# Tuning a nanobody against ribosome hibernation promoting factor

The target was ribosome hibernation promoting factor from Bacteroidota, possibly one domain of it: MNVKLNVRSVNFDADRKLINFIQERLNKLTHFFDRIIEADVYLKVDNNHEIENKTVEIRLMIPGNDLFAKKTAKNFEAATDEVTEALRRQAKKRKEKVWGVQ

The starting binder was a nanobody: ELQLVESGGGLVQAGGSLTVSCAASGFTVSRNTTGWSRQAPGKERELVAAISSYGITDYADTVKGRFTISRDNAKNTLYLQMNSLKPEDTAMYYCAKEDYDGNNYSLYWGQGTQVTVSG

The two are predicted to dock like this:
Amino acid sequence: MNVKLNVRSVNFDADRKLINFIQERLNKLTHFFDRIIEADVYLKVDNNHEIENKTVEIRLMIPGNDLFAKKTAKNFEAATDEVTEALRRQAKKRKEKVWGVQ
Amino acid sequence: ELQLVESGGGLVQAGGSLTVSCAASGFTVSRNTTGWSRQAPGKERELVAAISSYGITDYADTVKGRFTISRDNAKNTLYLQMNSLKPEDTAMYYCAKEDYDGNNYSLYWGQGTQVTVSG
């Protein structure tokens, strides 16, 4: 199932390749967690001369409570991988609270 | 009406094997995340194994390599094969499915089947 993306970019124009990369990473989360249906994605480039100045924020909408992660990296693909891993860990922790501790 | 009925529990010697089953009605096992938790007397309930609708499995570290979750879609039944059983595996074993009620995330639980592993 494809996660519905709502993408907003600040200080740059996100290209189709980047949006598709994000789409594929979030779709993989549905393999682990069946009820992910929609995500808000916020992409930003800071003009602060830092090497790591590409920020990805994702709010993942699932029944119950939304999950949220924000990461900054050298490029959006790396930041997306860090955010999706953080979201995966959060979803797993919520699952463990409901199913019982490990 | 939605039902989960566990069976197959019993007394088994340490090192032995046992399969527990969960017959489901009112929903399709292969379209839902389902799984097993267990609760020993005086302890908190813990996840044992789960399987997503995509077939992705998740195991507690304490059972990994010894237990296998599976499903038979034709029988709408979830299984837990338990090998190399230890006394520490003694618990009531509950099957469950994920349940979403509007904005709420919870589980629908079966009644449980007792597994007792003797020394």
């Amino acid at each position: 199932m494809n996660v519905k993306l709502n993408v907003r970019s600040v200080n740059f124009d996100a290209d189709r390749k980047l949006i598709n990369f994000i789409q594929e990473r979030l779709n993989k989360l549905t393999h682990f967690f069946d009820r992910i249906i929609e995500a808000d994605v916020y992409l930003k480039v800071d003009n602060n001369h830092e090497i790591e100045n590409k920020t990805v924020e994702i709010r993942l909408m699932i029944p119950g409570n939304d999950l949220f992660a924000k990461k900054t990296a050298k490029n959006f693909e790396a930041a997306t991988d860090e955010v999706t891993e953080a979201l995966r860990r959060q979803a797993k922790k919520r699952k463990e609270k409901v199913w019982g501790v490990q | 009406e939605l039902q989960l009925v566990e069976s197959g529990g019993g007394l088994v010697q340490a090192g032995g094997s046992l399969t527990v089953s969960c017959a489901a009605s009112g929903f399709t096992v292969s379209r839902n995340t389902t799984g097993w938790s267990r609760q020993a007397p005086g302890k908190e309930r813990e996840l044992v194994a789960a399987i997503s609708s995509y077939g992705i499995t998740d195991y507690a570290d304490t059972v990994k390599g010894r237990f296998t979750i599976s499903r038979d879609n034709a029988k709408n039944t979830l299984y837990l094969q338990m090998n190399s059983l230890k006394p520490e595996d003694t618990a009531m074993y509950y099957c469950a499915k994920e349940d979403y009620d509007g904005n709420n995330y919870s589980l629908y639980w079966g009644q449980g089947t007792q597994v007792t592993v003797s020394g």

The site combined two helical stretches of the target, around H31 and from A91 to W99, with loop residues including D34, R35, P63 and G64. The nanobody met it with its framework and all three binding loops, CDR1 to CDR3. Numbering runs sequentially along each chain, without an antibody scheme.

All structures and outcomes here were predicted by a model, and none was verified by measurement. Each round mutated the working design, the best one so far, and was compared with it.

## Round 1

E98W+Y100W+N103T changed CDR3. Binder E98 lay against target W99, near the like charge of D34; binder Y100 touched target R35 and P63; and binder N103 shared a backbone hydrogen bond with target G64.

The mutations weakened predicted binding and were dropped. No reliable pose emerged, though two new tryptophans may have crowded the loop.

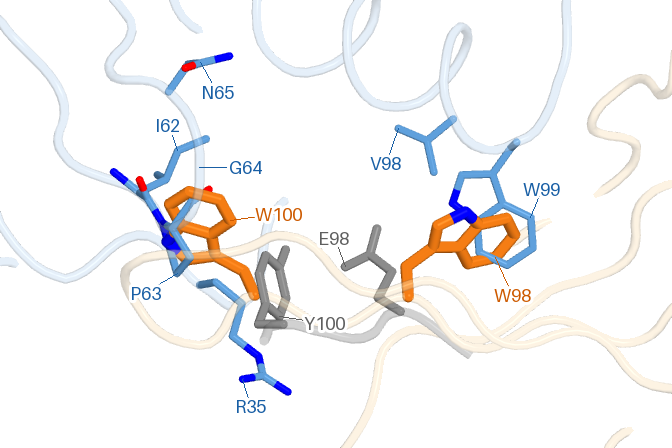
Y100W and E98W overlaid on the earlier pose, with old side chains gray, new ones orange, and target residues, including R35, P63 and W99, blue. In every panel, a dashed line is a polar contact in that particular model; the text goes by what most predictions agree on, which may be fewer bonds.

## Round 2

Y54Q+I56Q+L107W altered three packing residues. In CDR2, Y54 touched target H31, and I56 touched target H31 and F32. In CDR3, L107 rested on target V98 and W99.

With these mutations, the binder was expected to bind less avidly. Its placement was uncertain, but polar glutamines plausibly suited the aromatic patch poorly, or tryptophan was too bulky.

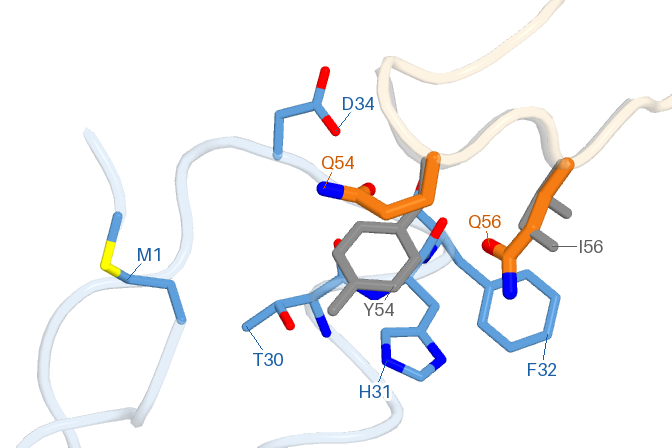
Y54Q and I56Q overlaid on the earlier pose, beside target H31 and F32.

## Round 3

Next came T33S+S52W+S106T. Binder T33 hydrogen-bonded to target D34, binder S52 bonded to the backbone of target H31, and binder S106 grazed target V98.

The variant lost predicted affinity and could not be placed confidently. Tryptophan at 52 was a reasonable suspect, since it put a large ring where a small hydroxyl had reached the target's backbone.

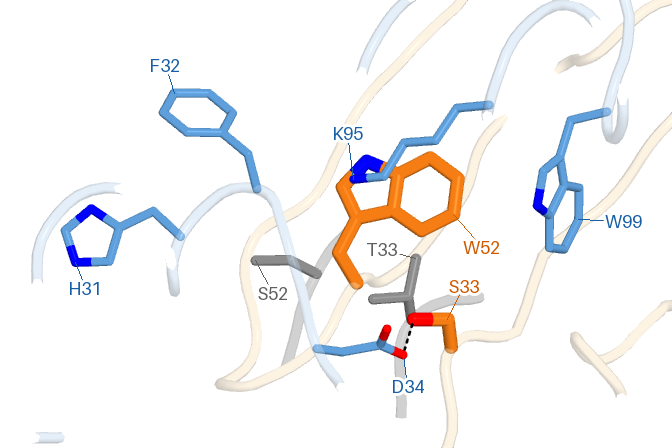
S52W and T33S near target H31, F32 and D34.

## Round 4

In S53T+I56V+Y105M, the outgoing serine hydrogen-bonded to target D34, the isoleucine touched target H31 and F32, and the CDR3 tyrosine lay on target R94 and V98.

The mutations left predicted binding about unchanged, so the starting design stayed. Threonine kept the bonds and added packing on target D34, valine kept both neighbours, and methionine reached only target V98. Small gains and losses may have cancelled.

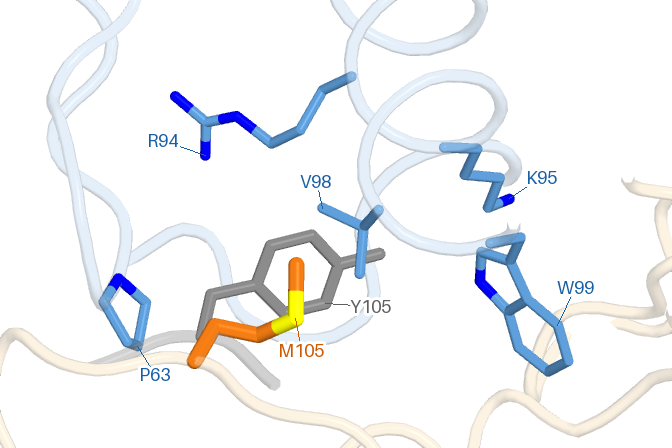
Y105M near target R94, K95 and V98.

## Round 5

T34V+S52T+Y105W involved every CDR. Binder T34 skimmed target W99, binder S52 bonded to the backbone of target H31, and binder Y105 covered target R94 and V98.

With this set, the binder was predicted to bind more avidly, and it became the working design. Tryptophan spanned target I62, P63, R94, K95 and V98, while threonine kept the hydrogen bond and added packing on target F32. Valine still only skimmed target W99, and binder E98 no longer sat close to target D34. The broad indole, bridging loop and helix, probably helped, but its share was not isolated.

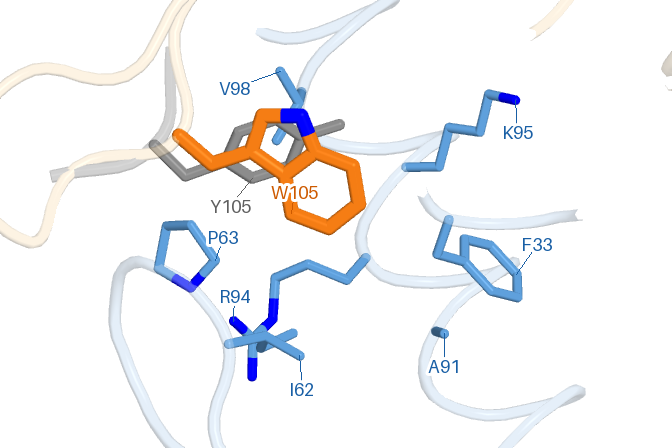
Y105W among target I62, P63, R94, K95 and V98.

## Round 6

G35D+I56F replaced a CDR1 glycine that brushed target W99 and the isoleucine on target H31 and F32.

The variant lost a great deal of predicted affinity and had no dependable pose. Aspartate may have buried a charge where there had been no side chain, or phenylalanine may have been too large.

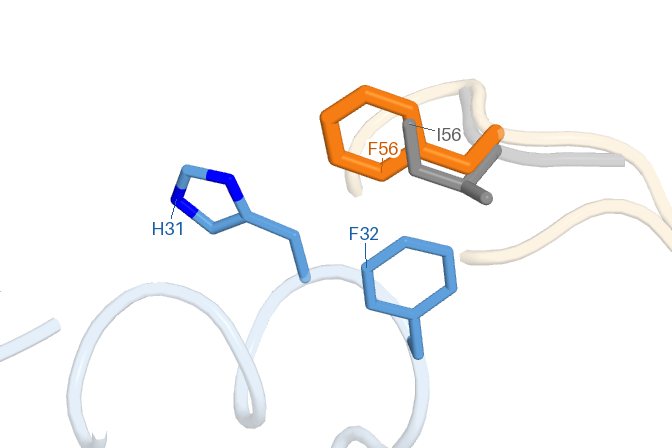
I56F overlaid on the earlier pose, next to target H31 and F32.

## Round 7

Before D58E+W105M+L107V, D58 in CDR2 formed a salt bridge with target K92, binder W105 spanned the target's loop and helix, and binder L107 touched target V98 and W99.

The mutations weakened modelled binding. Glutamate packed against target K92 and paired with K95, and valine kept leucine's partners, but methionine held only target V98. Losing the indole's wide surface was the likeliest cost.

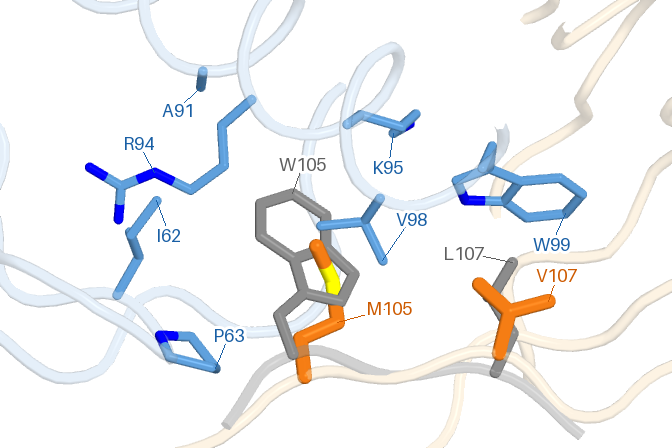
W105M and L107V with target P63, V98 and W99.

## Round 8

N32K+A50S+L107F changed two marginal contacts, binder N32 by target D34 and binder A50 by target K95 and W99, plus the leucine on target V98 and W99.

With these changes, the binder was expected to bind far less avidly. No trustworthy pose showed why, though a rigid phenyl ring may have fitted poorly in leucine's place.

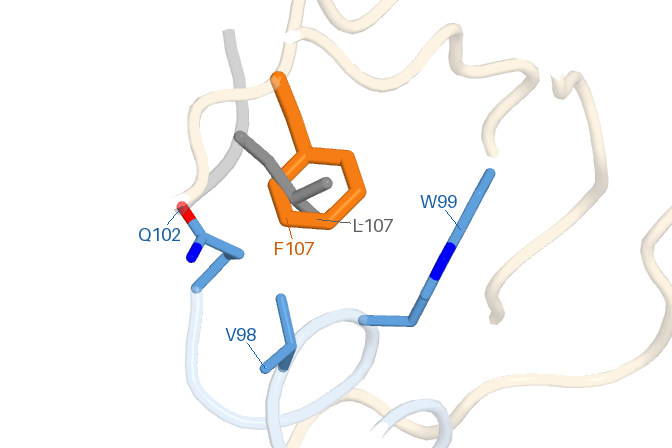
L107F beside target V98, W99 and Q102.

## Round 9

W105L+S106L replaced the tryptophan reaching from target P63 to V98 and the neighbouring serine, which grazed target V98.

The variant lost computed affinity. Binder L105 touched only target V98, and binder L106 made no lasting contact. Hydrophobicity alone apparently could not replace the reach of a large, flat ring.

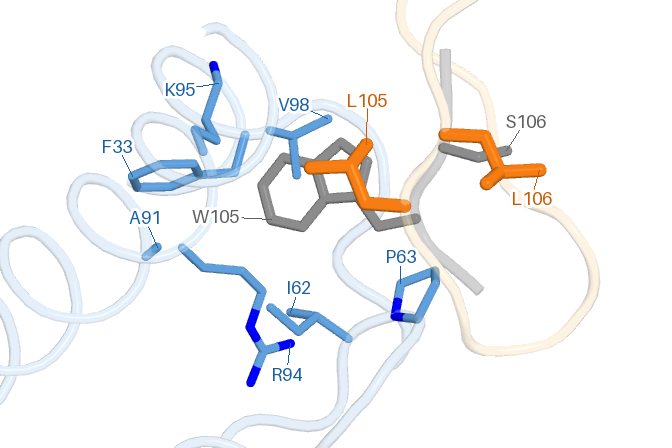
W105L and S106L near target P63, R94 and V98.

## Round 10

A50S+I56V+D58E fell entirely within CDR2. The alanine brushed target K95 and W99, the isoleucine touched target H31 and F32, and the aspartate paired with target K92.

The mutations strengthened predicted binding and joined the working design. Serine hydrogen-bonded to target K95, the longer glutamate formed a salt bridge with that same lysine, and valine preserved the packing. Giving the lysine two polar partners probably helped. Each mutation had already appeared in a discarded set, a reminder that a group's result says little about any one member.

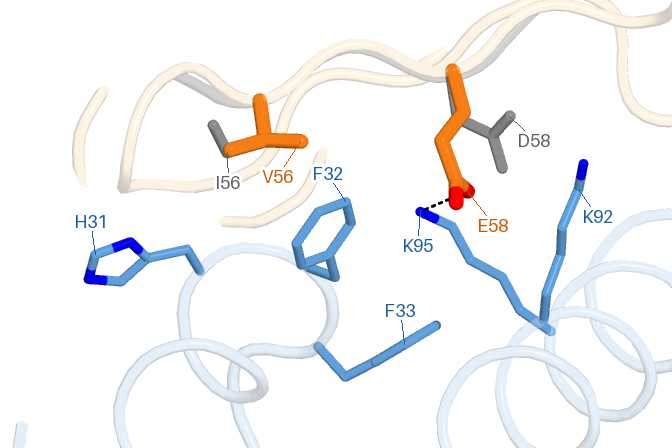
D58E and I56V with target H31, F32, K92 and K95.

## Round 11

S50D+Y54E+A96V followed. Binder S50 bonded to target K95, and binder A96 touched target W99. Binder Y54 now lay on target T30 and H31 and bonded to the backbone of target M1.

The variant's predicted affinity fell sharply. Aspartate paired with target K95 and touched W99, but binder E58 lost its salt bridge. Glutamate at 54 bonded to and packed against only target H31, while valine stayed on target W99. Acids competing for one lysine, along with the missing ring, may have outweighed the new bonds.

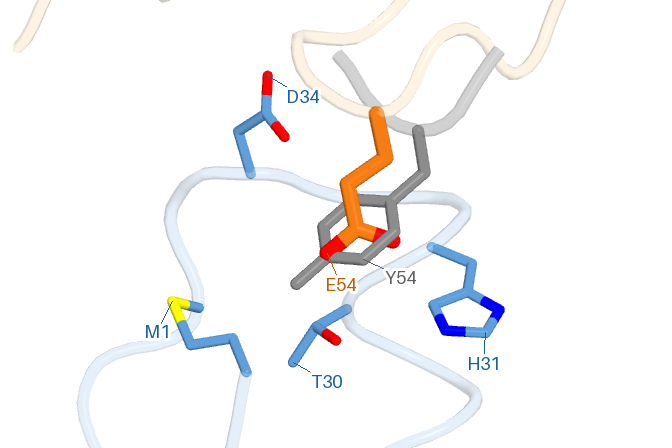
Y54E near target M1, T30 and H31.

## Round 12

S50A+W105M+L107P replaced the serine bonded to target K95, the tryptophan bridging loop and helix, and the leucine on target V98 and W99.

With these mutations, the binder was predicted to bind much less avidly, and its pose was unresolved. Alanine lacks a hydroxyl, methionine offers less surface and proline constrains the backbone, so any of them could have contributed.

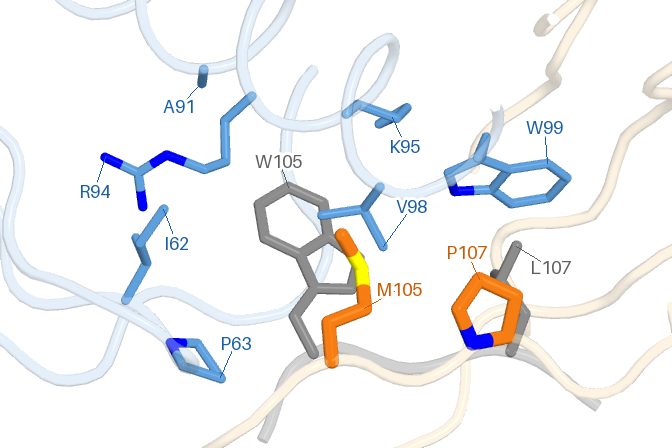
W105M and L107P near target P63, V98 and W99.

## Round 13

Before V34Y+Y54P+Y100F, binder V34 skimmed target W99, binder Y54 engaged target M1, T30 and H31, and binder Y100 leaned on target R35.

The mutations weakened computed binding. Proline retained only target H31, the new tyrosine still hardly met target W99, and phenylalanine touched target R35 and P63. Binder E98 also came near target D34 again. That repulsion and the contacts lost at 54 were plausible causes.

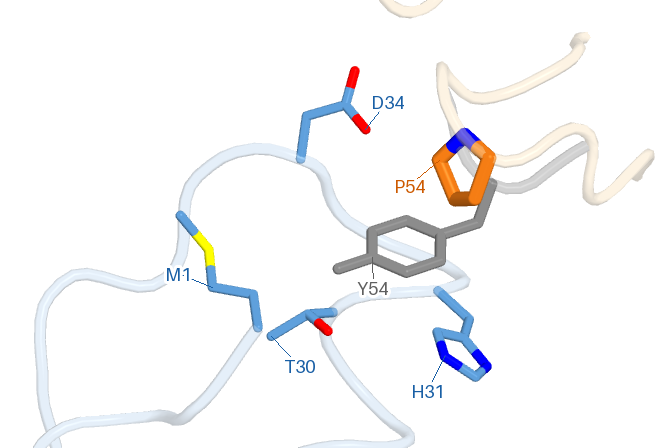
Y54P beside target M1, T30 and H31.

## Round 14

D101S+N104K changed CDR3 at the edge of the interface. Binder D101 had no consistent target contact, and binder N104 brushed target P63.

With this pair, the binder was expected to bind more avidly, and both mutations were kept. Serine made no steady contact, and lysine only grazed target P63 and G64, so these contacts did not explain the gain.

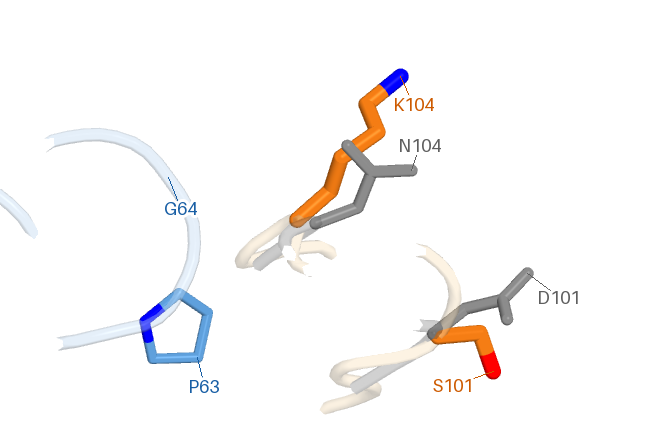
N104K and D101S near target P63 and G64.

## Round 15

W105Y+L107A exchanged the tryptophan covering target I62, P63, R94, K95 and V98, and the leucine on target V98 and W99.

The variant lost much of its predicted affinity. Tyrosine kept the helix contacts and hydrogen-bonded to target W99 but missed I62 and P63, while alanine gave up target V98. Elsewhere, binder T33 and L47 gained packing and binder E58 escaped the like charge of target E96, but binder E98 lost a hydrogen bond to target W99. The gains apparently could not offset a smaller CDR3 packing surface.

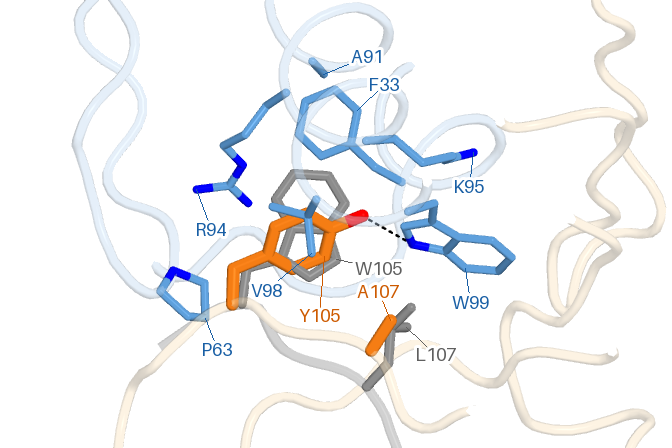
W105Y and L107A with target P63, V98 and W99.

## Round 16

In T33Y+N103V+S106A, the outgoing threonine bonded to target D34 through both backbone and side chain, the asparagine shared a backbone bond with target G64, and the serine brushed target V98.

The mutations greatly weakened predicted binding and left no reliable pose. Tyrosine may have been too long to reproduce threonine's close hydrogen bonding.

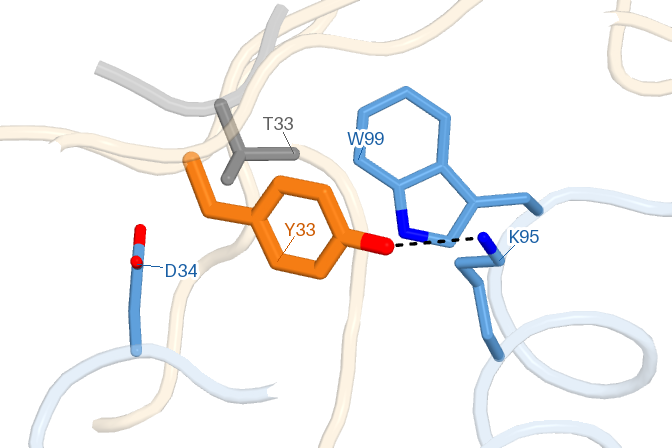
T33Y near target D34, K95 and W99.

## What this target wants from a binder

The best design came from round 14 and carried T34V+A50S+S52T+I56V+D58E+D101S+N104K+Y105W. It was predicted to bind far better than the start, with moderate confidence in its interface.

Its sequence was: ELQLVESGGGLVQAGGSLTVSCAASGFTVSRNTVGWSRQAPGKERELVASITSYGVTEYADTVKGRFTISRDNAKNTLYLQMNSLKPEDTAMYYCAKEDYSGNKWSLYWGQGTQVTVSG

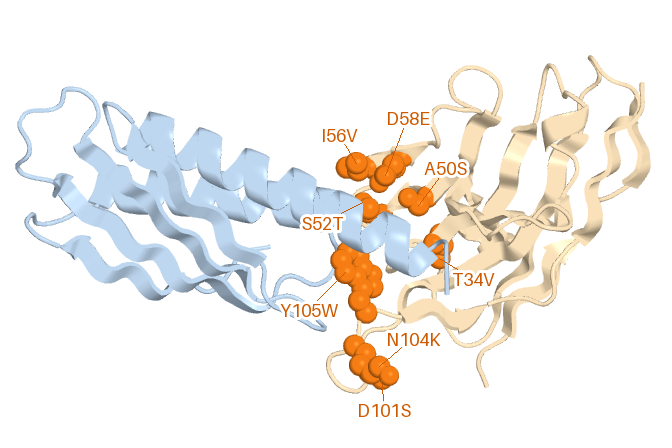
The final complex, with the target pale blue, the binder pale orange and side chains that differ from the start as orange spheres.

Because mutations always came in groups, preferences at single positions remain inferences. The predictions favored tryptophan at binder 105, broad enough to join the target's P63 loop to its helix, and leucine at binder 107. Target W99 stayed surrounded by binder L47, A96, E98, L107 and W109, while framework S37 and R45 held the nearby target backbone.

On the polar side, they favored small hydroxyl residues at binder 33 and 53 for target D34, threonine at 52 for the backbone of target H31, and serine at 50 with glutamate at 58 for target K95. Tyrosine at 54 and valine or isoleucine at 56 suited the patch around target H31.

They disfavored sets that shrank binder W105, replaced binder Y54 or L107, put large rings at 33, 52 or 56, or added acids at 35 or 50.